How can a small protein grip a site that mixes aromatic rings and clustered histidines with loops of exposed polar groups? It has to cover the nonpolar surfaces while supplying partners for the hydrogen bonds it takes from water. That is the problem posed by the damage-inducible protein DinB from a Gammaproteobacteria bacterium.

Target sequence: MTKQFEMLAQYNSWMNERLFNICDSLGDDVRNKDMGAFFGSIHRTLDHILYGDKAWLERLKDQAYTPRNINTVLFENWDDLKKERFIVDNEIDVWVKSLDENTLNQIHTYTSNVDGQQRSVPYWSLVHHLFHHQTHHRGQLTTLLSQLGIDFGTTDIPFMPWLSEYKT

Starting design, a helical minibinder of 88 residues: SPLSKLELISLIQDLMAKLRQAKTPEERIKLMNQIAALLGELGGKESRERLEKVIEKYKKSGSDESLNEVASNVAEQLAKYPEYWPFI

A model of the two together, with the target as the first chain:
């Protein structure tokens, strides 16, 4: 079970490195343009993905989770957002490597910030959900890049360099 | 109101925080009605009416159970938006 999550953490880092390099080259005016997405812009979409990762990591690590308003931007400055994205990518990689089958099969309980109700689910389902949330919003991001005519390369998991190294 | 889905959800989130801190039934009902109106703008008349039915239960009982039922109704309606998932 742990090998699947290691792959998803590697995919996260692979995609973020490539997509942030592309977005870095766009400049603030293009990144902050309201393109009609749910969060408006590329910058705010990337900021939200980072927020989601930090929020779920805090829950999954039993750290203090401080809910913010959905309209709050975590990082207004692009270089700060970029720096924190790569710090969190390393945090995700280290955390996933620390997981074992016993931890993954435990029931994890957290409190909903909306209604104060406790939710109890298998730990592995929330680990999946962290990556599921990323994938959903990464789809929104790549749609915005496509509308700008930008070639962002493949997002296909089998094209990950690390997977080609697992040949028998 | 020409508010975006993001702005509507942001306002509902702030009102829910105020609802959790409210100490009187009168204040709670006022906040609940504001949330119901915003749900109507977000998800249409049916969304507003779903919460209003639960608000009427709270008006009759004033119980913690019915207050929690109002909050759970709002959470269920907002969960259809993946952008809100990290905040649940």
């Amino acid at each position: 079970m742990t090998k699947q999550f290691e792959m998803l953490a590697q995919y996260n880092s692979w995609m973020n490195e490539r997509l942030f390099n592309i977005c870095d080259s766009l400049g603030d005016d293009v990144r902050n343009k309201d393109m009609g997405a749910f969060f408006g812009s590329i910058h705010r979409t990337l900021d939200h993905i980072l927020y989601g990762d930090k929020a779920w990591l805090e829950r999954l690590k039993d750290q203090a989770y401080t809910p913010r308003n959905i309209n709050t931007v975590l990082f207004e400055n692009w270089d700060d957002l970029k720096k924190e994205r790569f710090i969190v990518d390393n945090e995700i990689d280290v955390w996933v490597k620390s997981l074992d089958e016993n931890t993954l099969n435990q029931i994890h309980t957290y409190t909903s910030n909306v209604d104060g109700q406790q939710r109890s689910v298998p730990y592995w389902s929330l680990v999946h959900h962290l990556f599921h949330h990323q994938t959903h919003h990464r789809g929104q991001l790549t749609t915005l890049l496509s509308q700008l005519g930008i070639d962002f390369g493949t997002t296909d998991i089998p094209f990950m360099p690390w997977l080609s190294e697992y040949k028998t | 109101s020409p508010l975006s889905k993001l702005e509507l959800i942001s306002l509902i989130q702030d009102l829910m925080a105020k609802l959790r801190q409210a100490k009187t039934p009168e204040e709670r009902i006022k906040l609940m009605n504001q949330i119901a109106a915003l749900l109507g703008e977000l998800g249409g008349k049916e969304s507003r009416e779903r919460l209003e039915k639960v608000i009427e239960k709270y008006k009759k009982s004033g119980s913690d159970e019915s207050l929690n039922e109002v909050a759970s109704n709002v959470a269920e309606q907002l969960a259809k938006y993946p952008e809100y998932w990290p905040f649940i």

Each variant makes substitutions in the reference, meaning the best binder so far. All structures and outcomes here are computed predictions, and none has been tested experimentally.

## Variant 1

The binder's S10 hydrogen-bonds to target N69, P82 rests on target H136, and F87 lies against target Y51, R68 and I70. Would you rate S10→L, P82→Y and F87→W as positive, negative or null for affinity?

Prediction: Strongly negative, most likely. No reliable binding arrangement emerges. Leucine lacks serine's hydroxyl, and the larger rings may crowd the site.

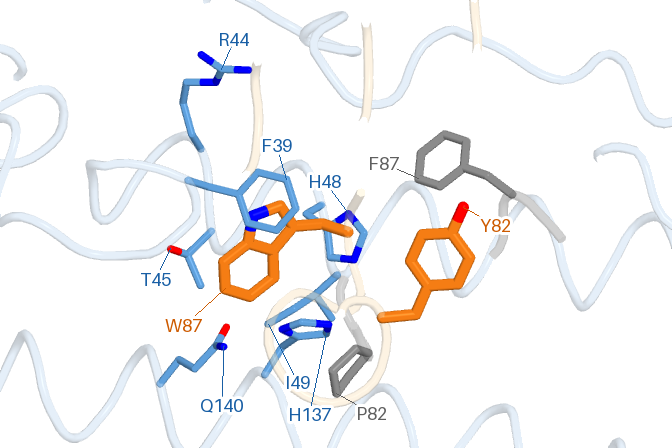
F87→W and P82→Y are overlaid on the reference pose, old side chains gray and new ones orange, with target residues including F39, H48 and H137 in blue. Only one of the repeated predictions is pictured each time, with dashes for its possible hydrogen bonds; some don't hold up in repeat predictions, and the text doesn't count them.

## Variant 2

The binder's L6 touches target F38, F39, I70 and N71, N68 grazes target Q117, and W85 meets target H129 and H132. How do L6→V, N68→Q and W85→H, with F87→W beside target Y51, change affinity?

Prediction: They probably lower it sharply. The binder cannot be placed with confidence. Smaller side chains at 6 and 85 may sacrifice packing, though F87→W could also be responsible.

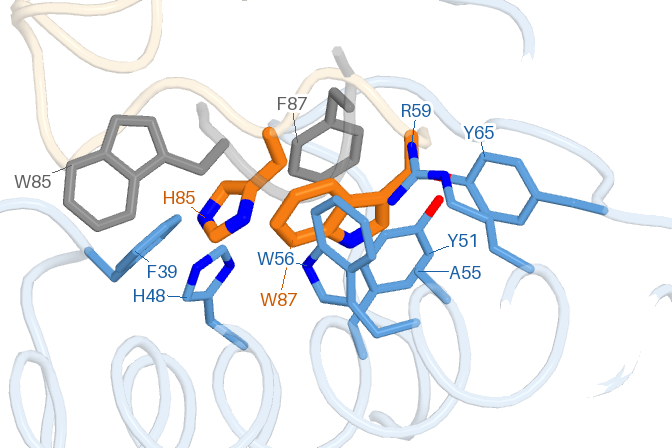
F87→W and W85→H are overlaid on the reference pose near target Y51, W56 and R59.

## Variant 3

The binder's S72 hydrogen-bonds to target D115. Its P86, next to F87, nestles among target H48, Y51, G52 and H133, with backbone hydrogen bonds to target R59 and Y65. What consequence do S72→K, P86→S and F87→Y have for binding?

Prediction: Binding is expected to weaken. K72 only brushes target D115, and M16 leaves target V114, although Y87 adds contact with target H48 and N69. S86 hydrogen-bonds to target H133 but loses target H48, G52 and R59, suggesting that a hydroxyl poorly replaces proline's snug ring.

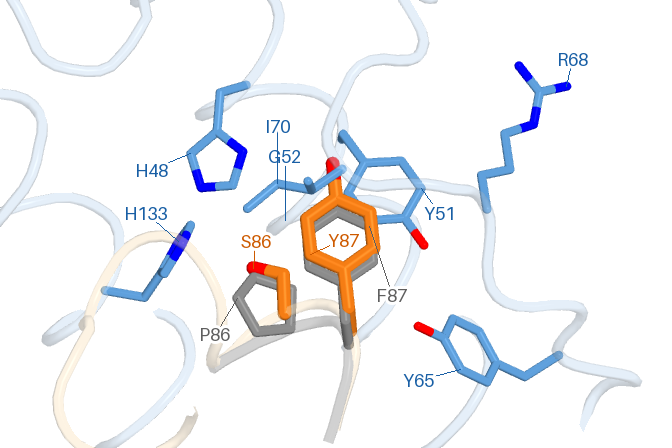
F87→Y and P86→S appear with target H48, Y51, Y65 and H133.

## Variant 4

The binder's A75 sits against target V114 and D115, while E83 touches target F38, F39 and H137 and hydrogen-bonds to target Q140. Are A75→N and E83→K, with P86→L and F87→W by target Y51, positive, negative or null for affinity?

Prediction: Very negative, most likely. The bound arrangement is uncertain. Reversing a charge while enlarging two nearby side chains plausibly spoils the fit of the binder's fifth helix.

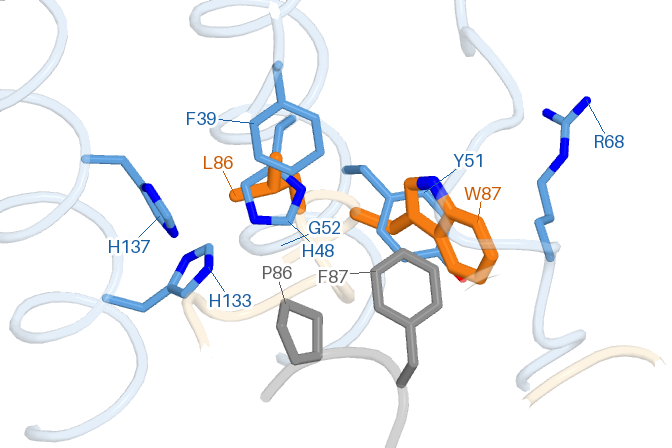
F87→W and P86→L are overlaid on the reference pose near target H48, Y51 and H133.

## Variant 5

The binder's Q13 hydrogen-bonds to the target backbone at R68 and I70. Y84 touches target I70 and V114, F87 also meets target I70, and the I88 backbone bonds to target S112 and N113. How do Q13→F, Y84→L, F87→V and I88→T change affinity?

Prediction: They probably lower it greatly. No dependable complex is found. Phenylalanine cannot make glutamine's side-chain hydrogen bonds and valine covers less than an aromatic ring, so either could contribute.

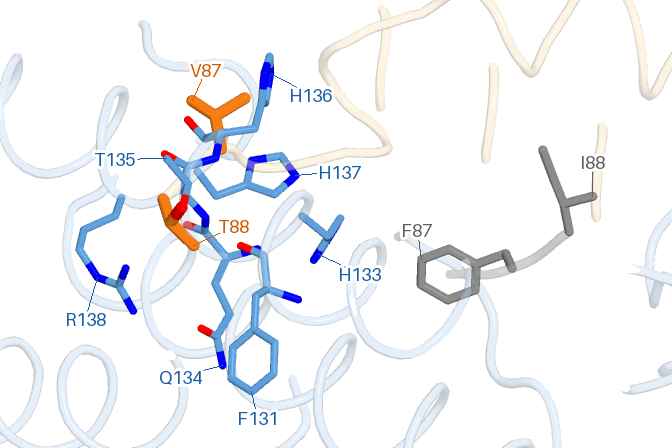
F87→V and I88→T are overlaid on the reference pose, with target H133, H136 and H137 drawn.

## Variant 6

E49, V54 and K60, in the binder's third helix, make no lasting contact with the target. What do E49→K, V54→A and K60→A do to binding?

Prediction: Little; modelled binding is about the same, and the substitutions are not kept. The new residues also stay clear of the target, which probably explains why even a charge reversal is tolerated.

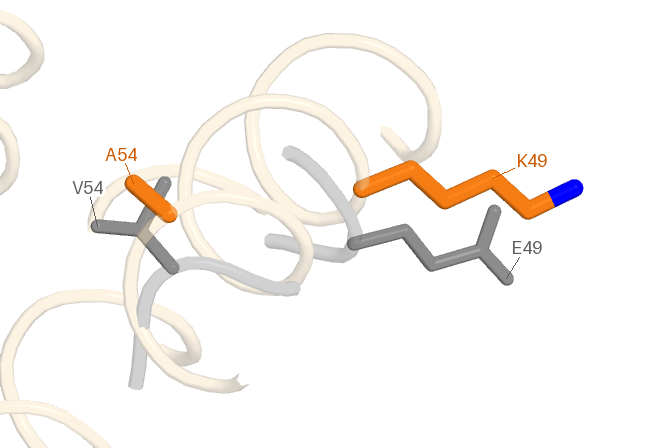
E49→K and V54→A are shown, with no target residue close enough to draw.

## Variant 7

The binder's Q13 bonds to the target backbone on either side of N69, D14 hydrogen-bonds to that same asparagine, and P82 touches target H136. Would you rate Q13→N, D14→E and P82→I as positive, negative or null for affinity?

Prediction: Strongly negative, most likely. The binder has no well-defined placement. The first two substitutions preserve chemistry but alter reach, which may misalign hydrogen bonds; losing proline could also matter.

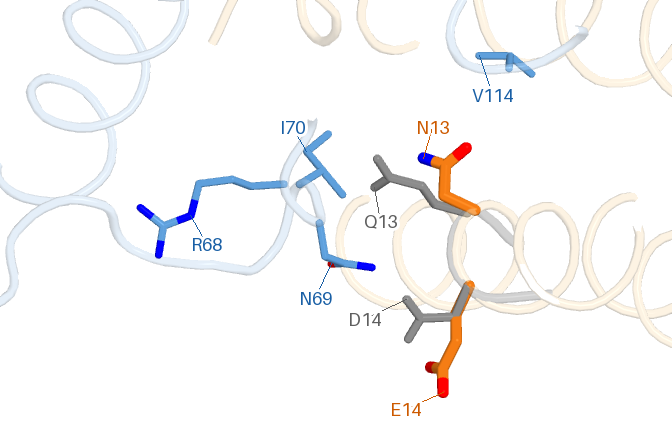
Q13→N and D14→E are overlaid on the reference pose near target R68, N69 and I70.

## Variant 8

The binder's L6 and F87 both touch target I70, S10 bonds to target N69, and I88 leans on target V114. How do L6→M, S10→P, F87→P and I88→L change affinity?

Prediction: They probably lower it steeply. No trustworthy interface remains to inspect. Proline lacks a backbone amide hydrogen, so introducing it may distort both contacting helices.

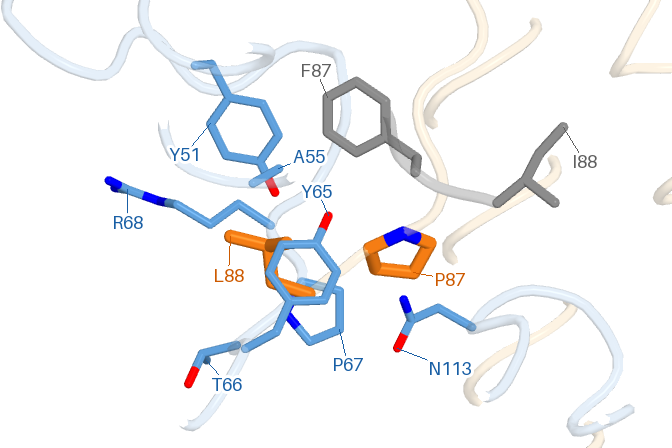
F87→P and I88→L are overlaid on the reference pose near target Y51, Y65 and N113.

## Variant 9

The binder's S72 and E83 hydrogen-bond to target D115 and Q140 respectively, and F87 rests against target Y51. What consequence do S72→N, E83→T and F87→M have for binding?

Prediction: Binding is expected to become much weaker. The complex is poorly defined. Threonine may fall short of target Q140, and flexible methionine may be a poor stand-in for a flat ring.

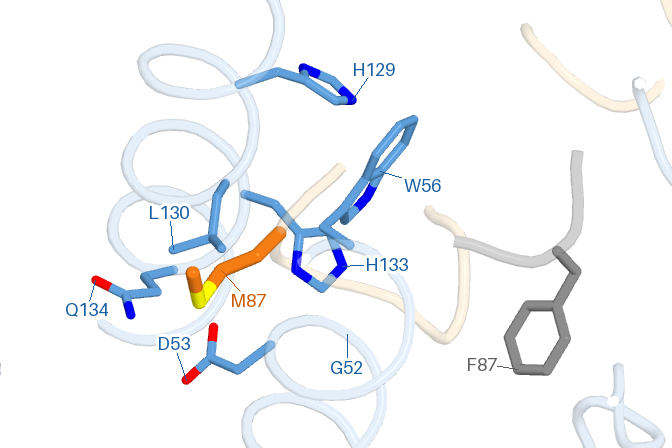
F87→M is overlaid on the reference pose, with target G52, W56 and H133 drawn.

## Variant 10

The binder's I9 lies against target F38 and I70, S47 has no stable target contact, and S72 hydrogen-bonds to target D115. Are I9→M, S47→A and S72→R positive, negative or null for affinity?

Prediction: Positive, most likely, and all three enter the new reference. M9 keeps the same partners, A47 has none, and R72 merely skims target D115 and Q117. The I88 backbone trades its bond to target S112 for one to target R59, while Y84 loses target V114. Methionine may mould better to the nonpolar patch, but the contacts do not clearly explain the gain.

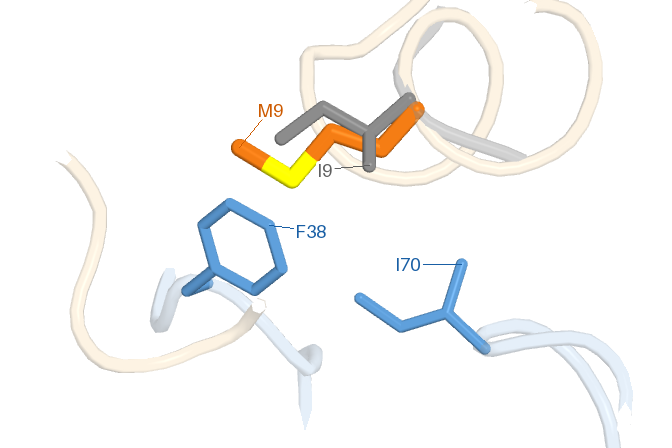
I9→M appears with target F38 and I70.

## Variant 11

In the new reference, K5 touches target F38, S10 and D14 hydrogen-bond to target N69, and A71 meets target D115. How do K5→E, S10→Q, D14→E and A71→G change affinity?

Prediction: They probably lower it greatly. The binder's position becomes uncertain. Longer side chains may overshoot target N69, and glycine may loosen the binder's fourth helix.

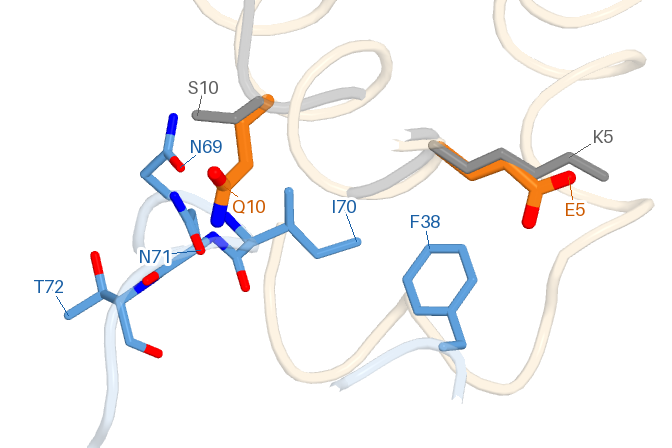
S10→Q and K5→E are overlaid on the reference pose near target F38, N69 and N71.

## Variant 12

The binder's Q13 bonds to the target backbone at R68 and I70, E83 bonds to target Q140, and P86 fits against target Y51 and G52. What do Q13→K, E83→M and P86→V do to binding?

Prediction: Modelled binding becomes far weaker. No convincing complex results. Lysine and methionine cannot reproduce the original hydrogen-bonding patterns, and branched valine may fit badly in proline's place.

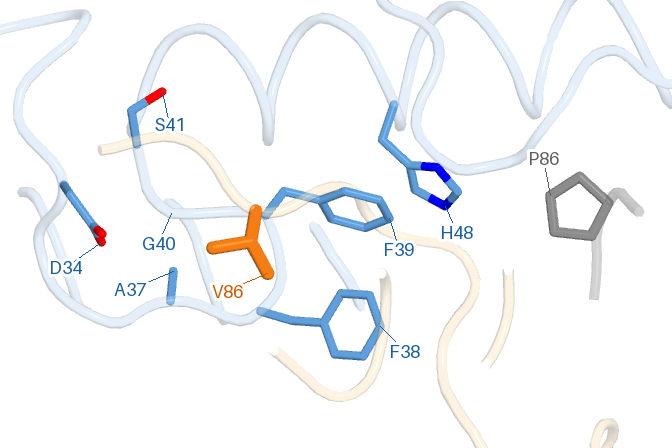
P86→V is overlaid on the reference pose, with target F38, F39 and H48 drawn.

## Variant 13

The binder's L6 touches target F38 and F39, A75 faces target V114 and D115, and F87 now meets target H48, Y51, R68 and I70. Would you rate L6→V, A75→I and F87→I as positive, negative or null for affinity?

Prediction: Strongly negative, most likely. No secure placement is found. All three positions stay nonpolar, which suggests that shape, or the lower helix preference of beta-branched residues, matters too.

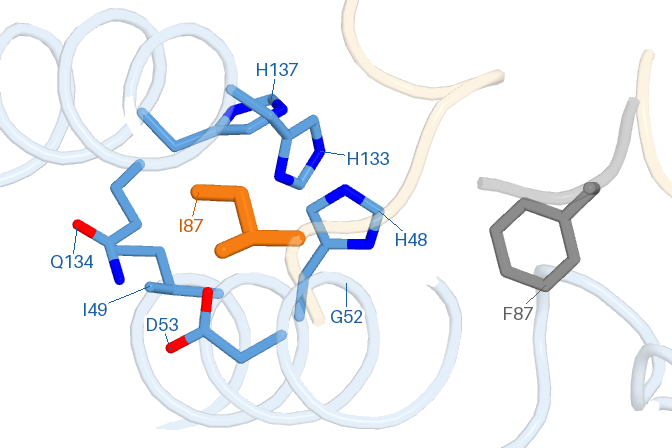
F87→I is overlaid on the reference pose near target H48, G52 and H133.

## Variant 14

The binder's L6, Q13 and F87 all contact target I70, while R72 lightly touches target D115 and Q117. How do L6→F, Q13→E, R72→W and F87→Y change affinity?

Prediction: They probably lower it sharply. The interface cannot be modelled reliably. Glutamate resembles glutamine in size but cannot donate a hydrogen bond to a backbone carbonyl, which is one possible cause alongside the added aromatic bulk.

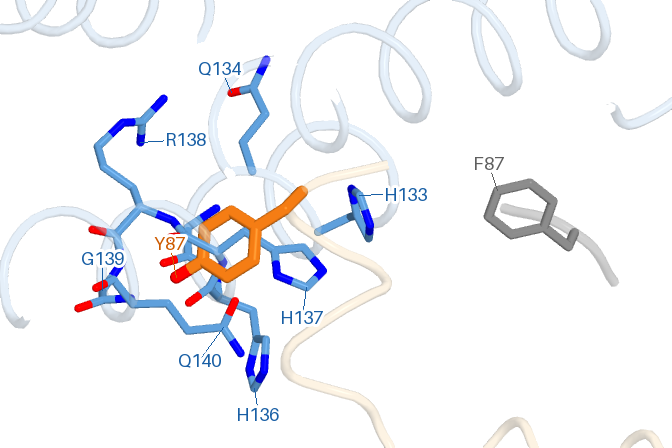
F87→Y is overlaid on the reference pose, with target H133, H137 and Q140 drawn.

## Variant 15

The binder's L6 and E83 share target F38 and F39, while P86 and F87 share target H48 and Y51. What consequence do L6→Y, E83→T, P86→Q and F87→T have for binding?

Prediction: Binding is expected to become much weaker. No clear binding mode appears. Polar side chains at 86 and 87 plausibly give up close packing and cost more to remove from water.

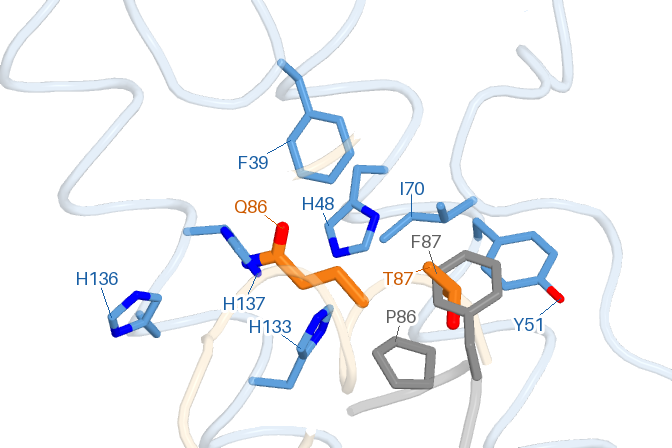
P86→Q and F87→T are overlaid on the reference pose near target H48, Y51 and I70.

## Variant 16

The binder's Q13 and D14 hydrogen-bond to the target loop around N69, while the binder's N68 now has no consistent partner. Are Q13→I, D14→H and N68→L positive, negative or null for affinity?

Prediction: Very negative, most likely. The binder cannot be positioned reliably. Disrupted hydrogen bonding to the loop is a reasonable guess, since isoleucine's side chain offers none.

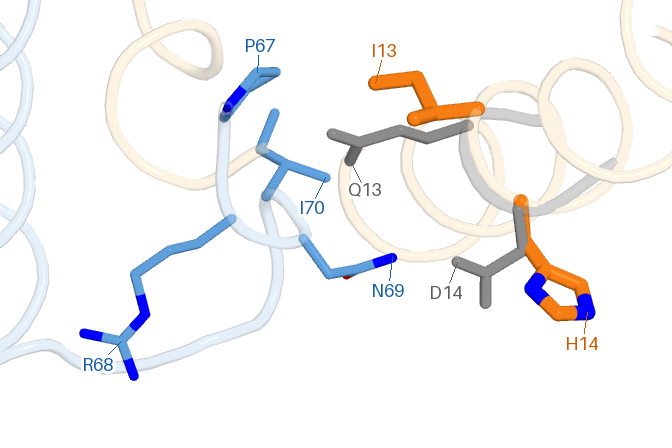
Q13→I and D14→H are overlaid on the reference pose near target R68, N69 and I70.

## Variant 17

The binder's A71 touches target D115 and Y84 touches target I70; S66 and E76 have no lasting target contacts. How do S66→T, A71→L, E76→D and Y84→M change affinity?

Prediction: They probably raise it, and all four are carried into the reference. L71 and M84 keep those partners, D76 grazes target R119, and T66 stays clear. Elsewhere, R20 gains contact with target D115, F87 reaches target N69, and the N68 backbone bonds to target Q117, while I88 loses backbone bonds to target R59 and N113. Closer seating around target D115 may explain the gain, but no substitution can be credited alone.

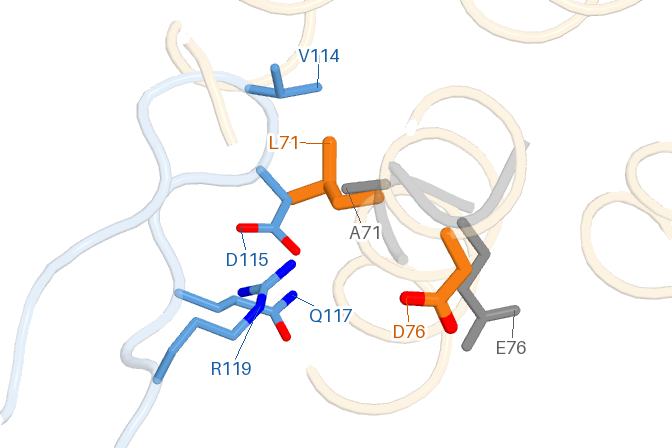
A71→L and E76→D appear with target V114, D115, Q117 and R119.

## Variant 18

The binder's Q21 and L67, in helices, and G62, in a loop, make no persistent contact with the target. What do Q21→A, G62→K and L67→N do to binding?

Prediction: Modelled binding is essentially unchanged, and the reference stays. The replacements do not engage the target either, which is the likely reason.

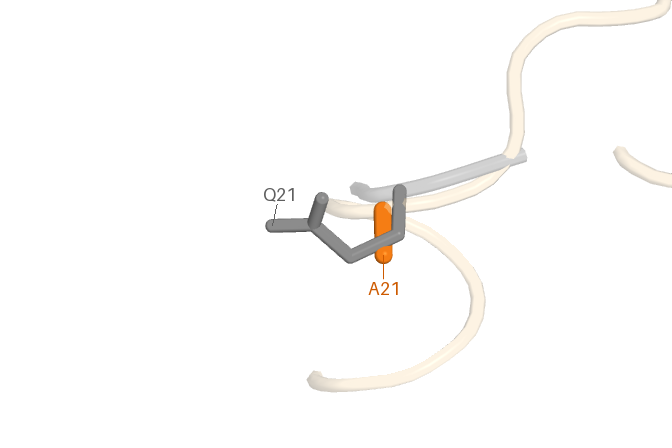
Q21→A is shown, with no target residue near enough to draw.

## The resulting design

The best design is variant 17, predicted to bind better than the start. It carries I9→M, S47→A, S66→T, A71→L, S72→R, E76→D and Y84→M.

Its sequence: SPLSKLELMSLIQDLMAKLRQAKTPEERIKLMNQIAALLGELGGKEARERLEKVIEKYKKSGSDETLNEVLRNVADQLAKYPEMWPFI

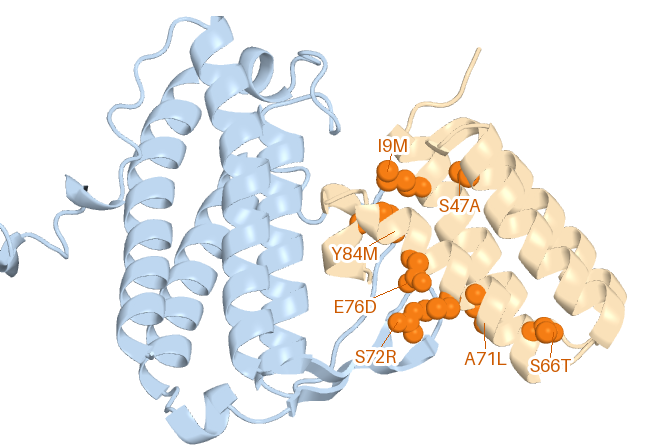
The whole final complex shows the target in pale blue and the binder in pale orange, with side chains that differ from the start as orange spheres.

## What this target wants

The predictions favor keeping two binder surfaces largely intact, although substitutions always come in groups, so individual preferences are inferences. In the fifth helix, they favor compact proline at 86 against target H48, Y51, G52 and H133, and phenylalanine at 87 against target Y51 and I70. Alongside sit P82 and W85 on the target's histidines, and E83, long enough to bond to target Q140.

In the first helix, they favor leucine at 6 and methionine at 9 over target F38 and I70. Polar S10, Q13 and D14 supply hydrogen bonds to the target's N69 loop, where reach seems as important as chemistry.

There is more freedom near the target loop around D115, where the binder accommodates L71 and R72 while keeping a small A75, although R72 ends up near the like-charged target R119. Binder position 84 need not be aromatic, and changes confined to positions outside the interface make little predicted difference.

The predictions argue against replacing the binder's L6, E83, P86 or F87, or resizing its polar residues at 10, 13 and 14. Every variant that does so is predicted to bind more weakly, even when the substitution looks conservative.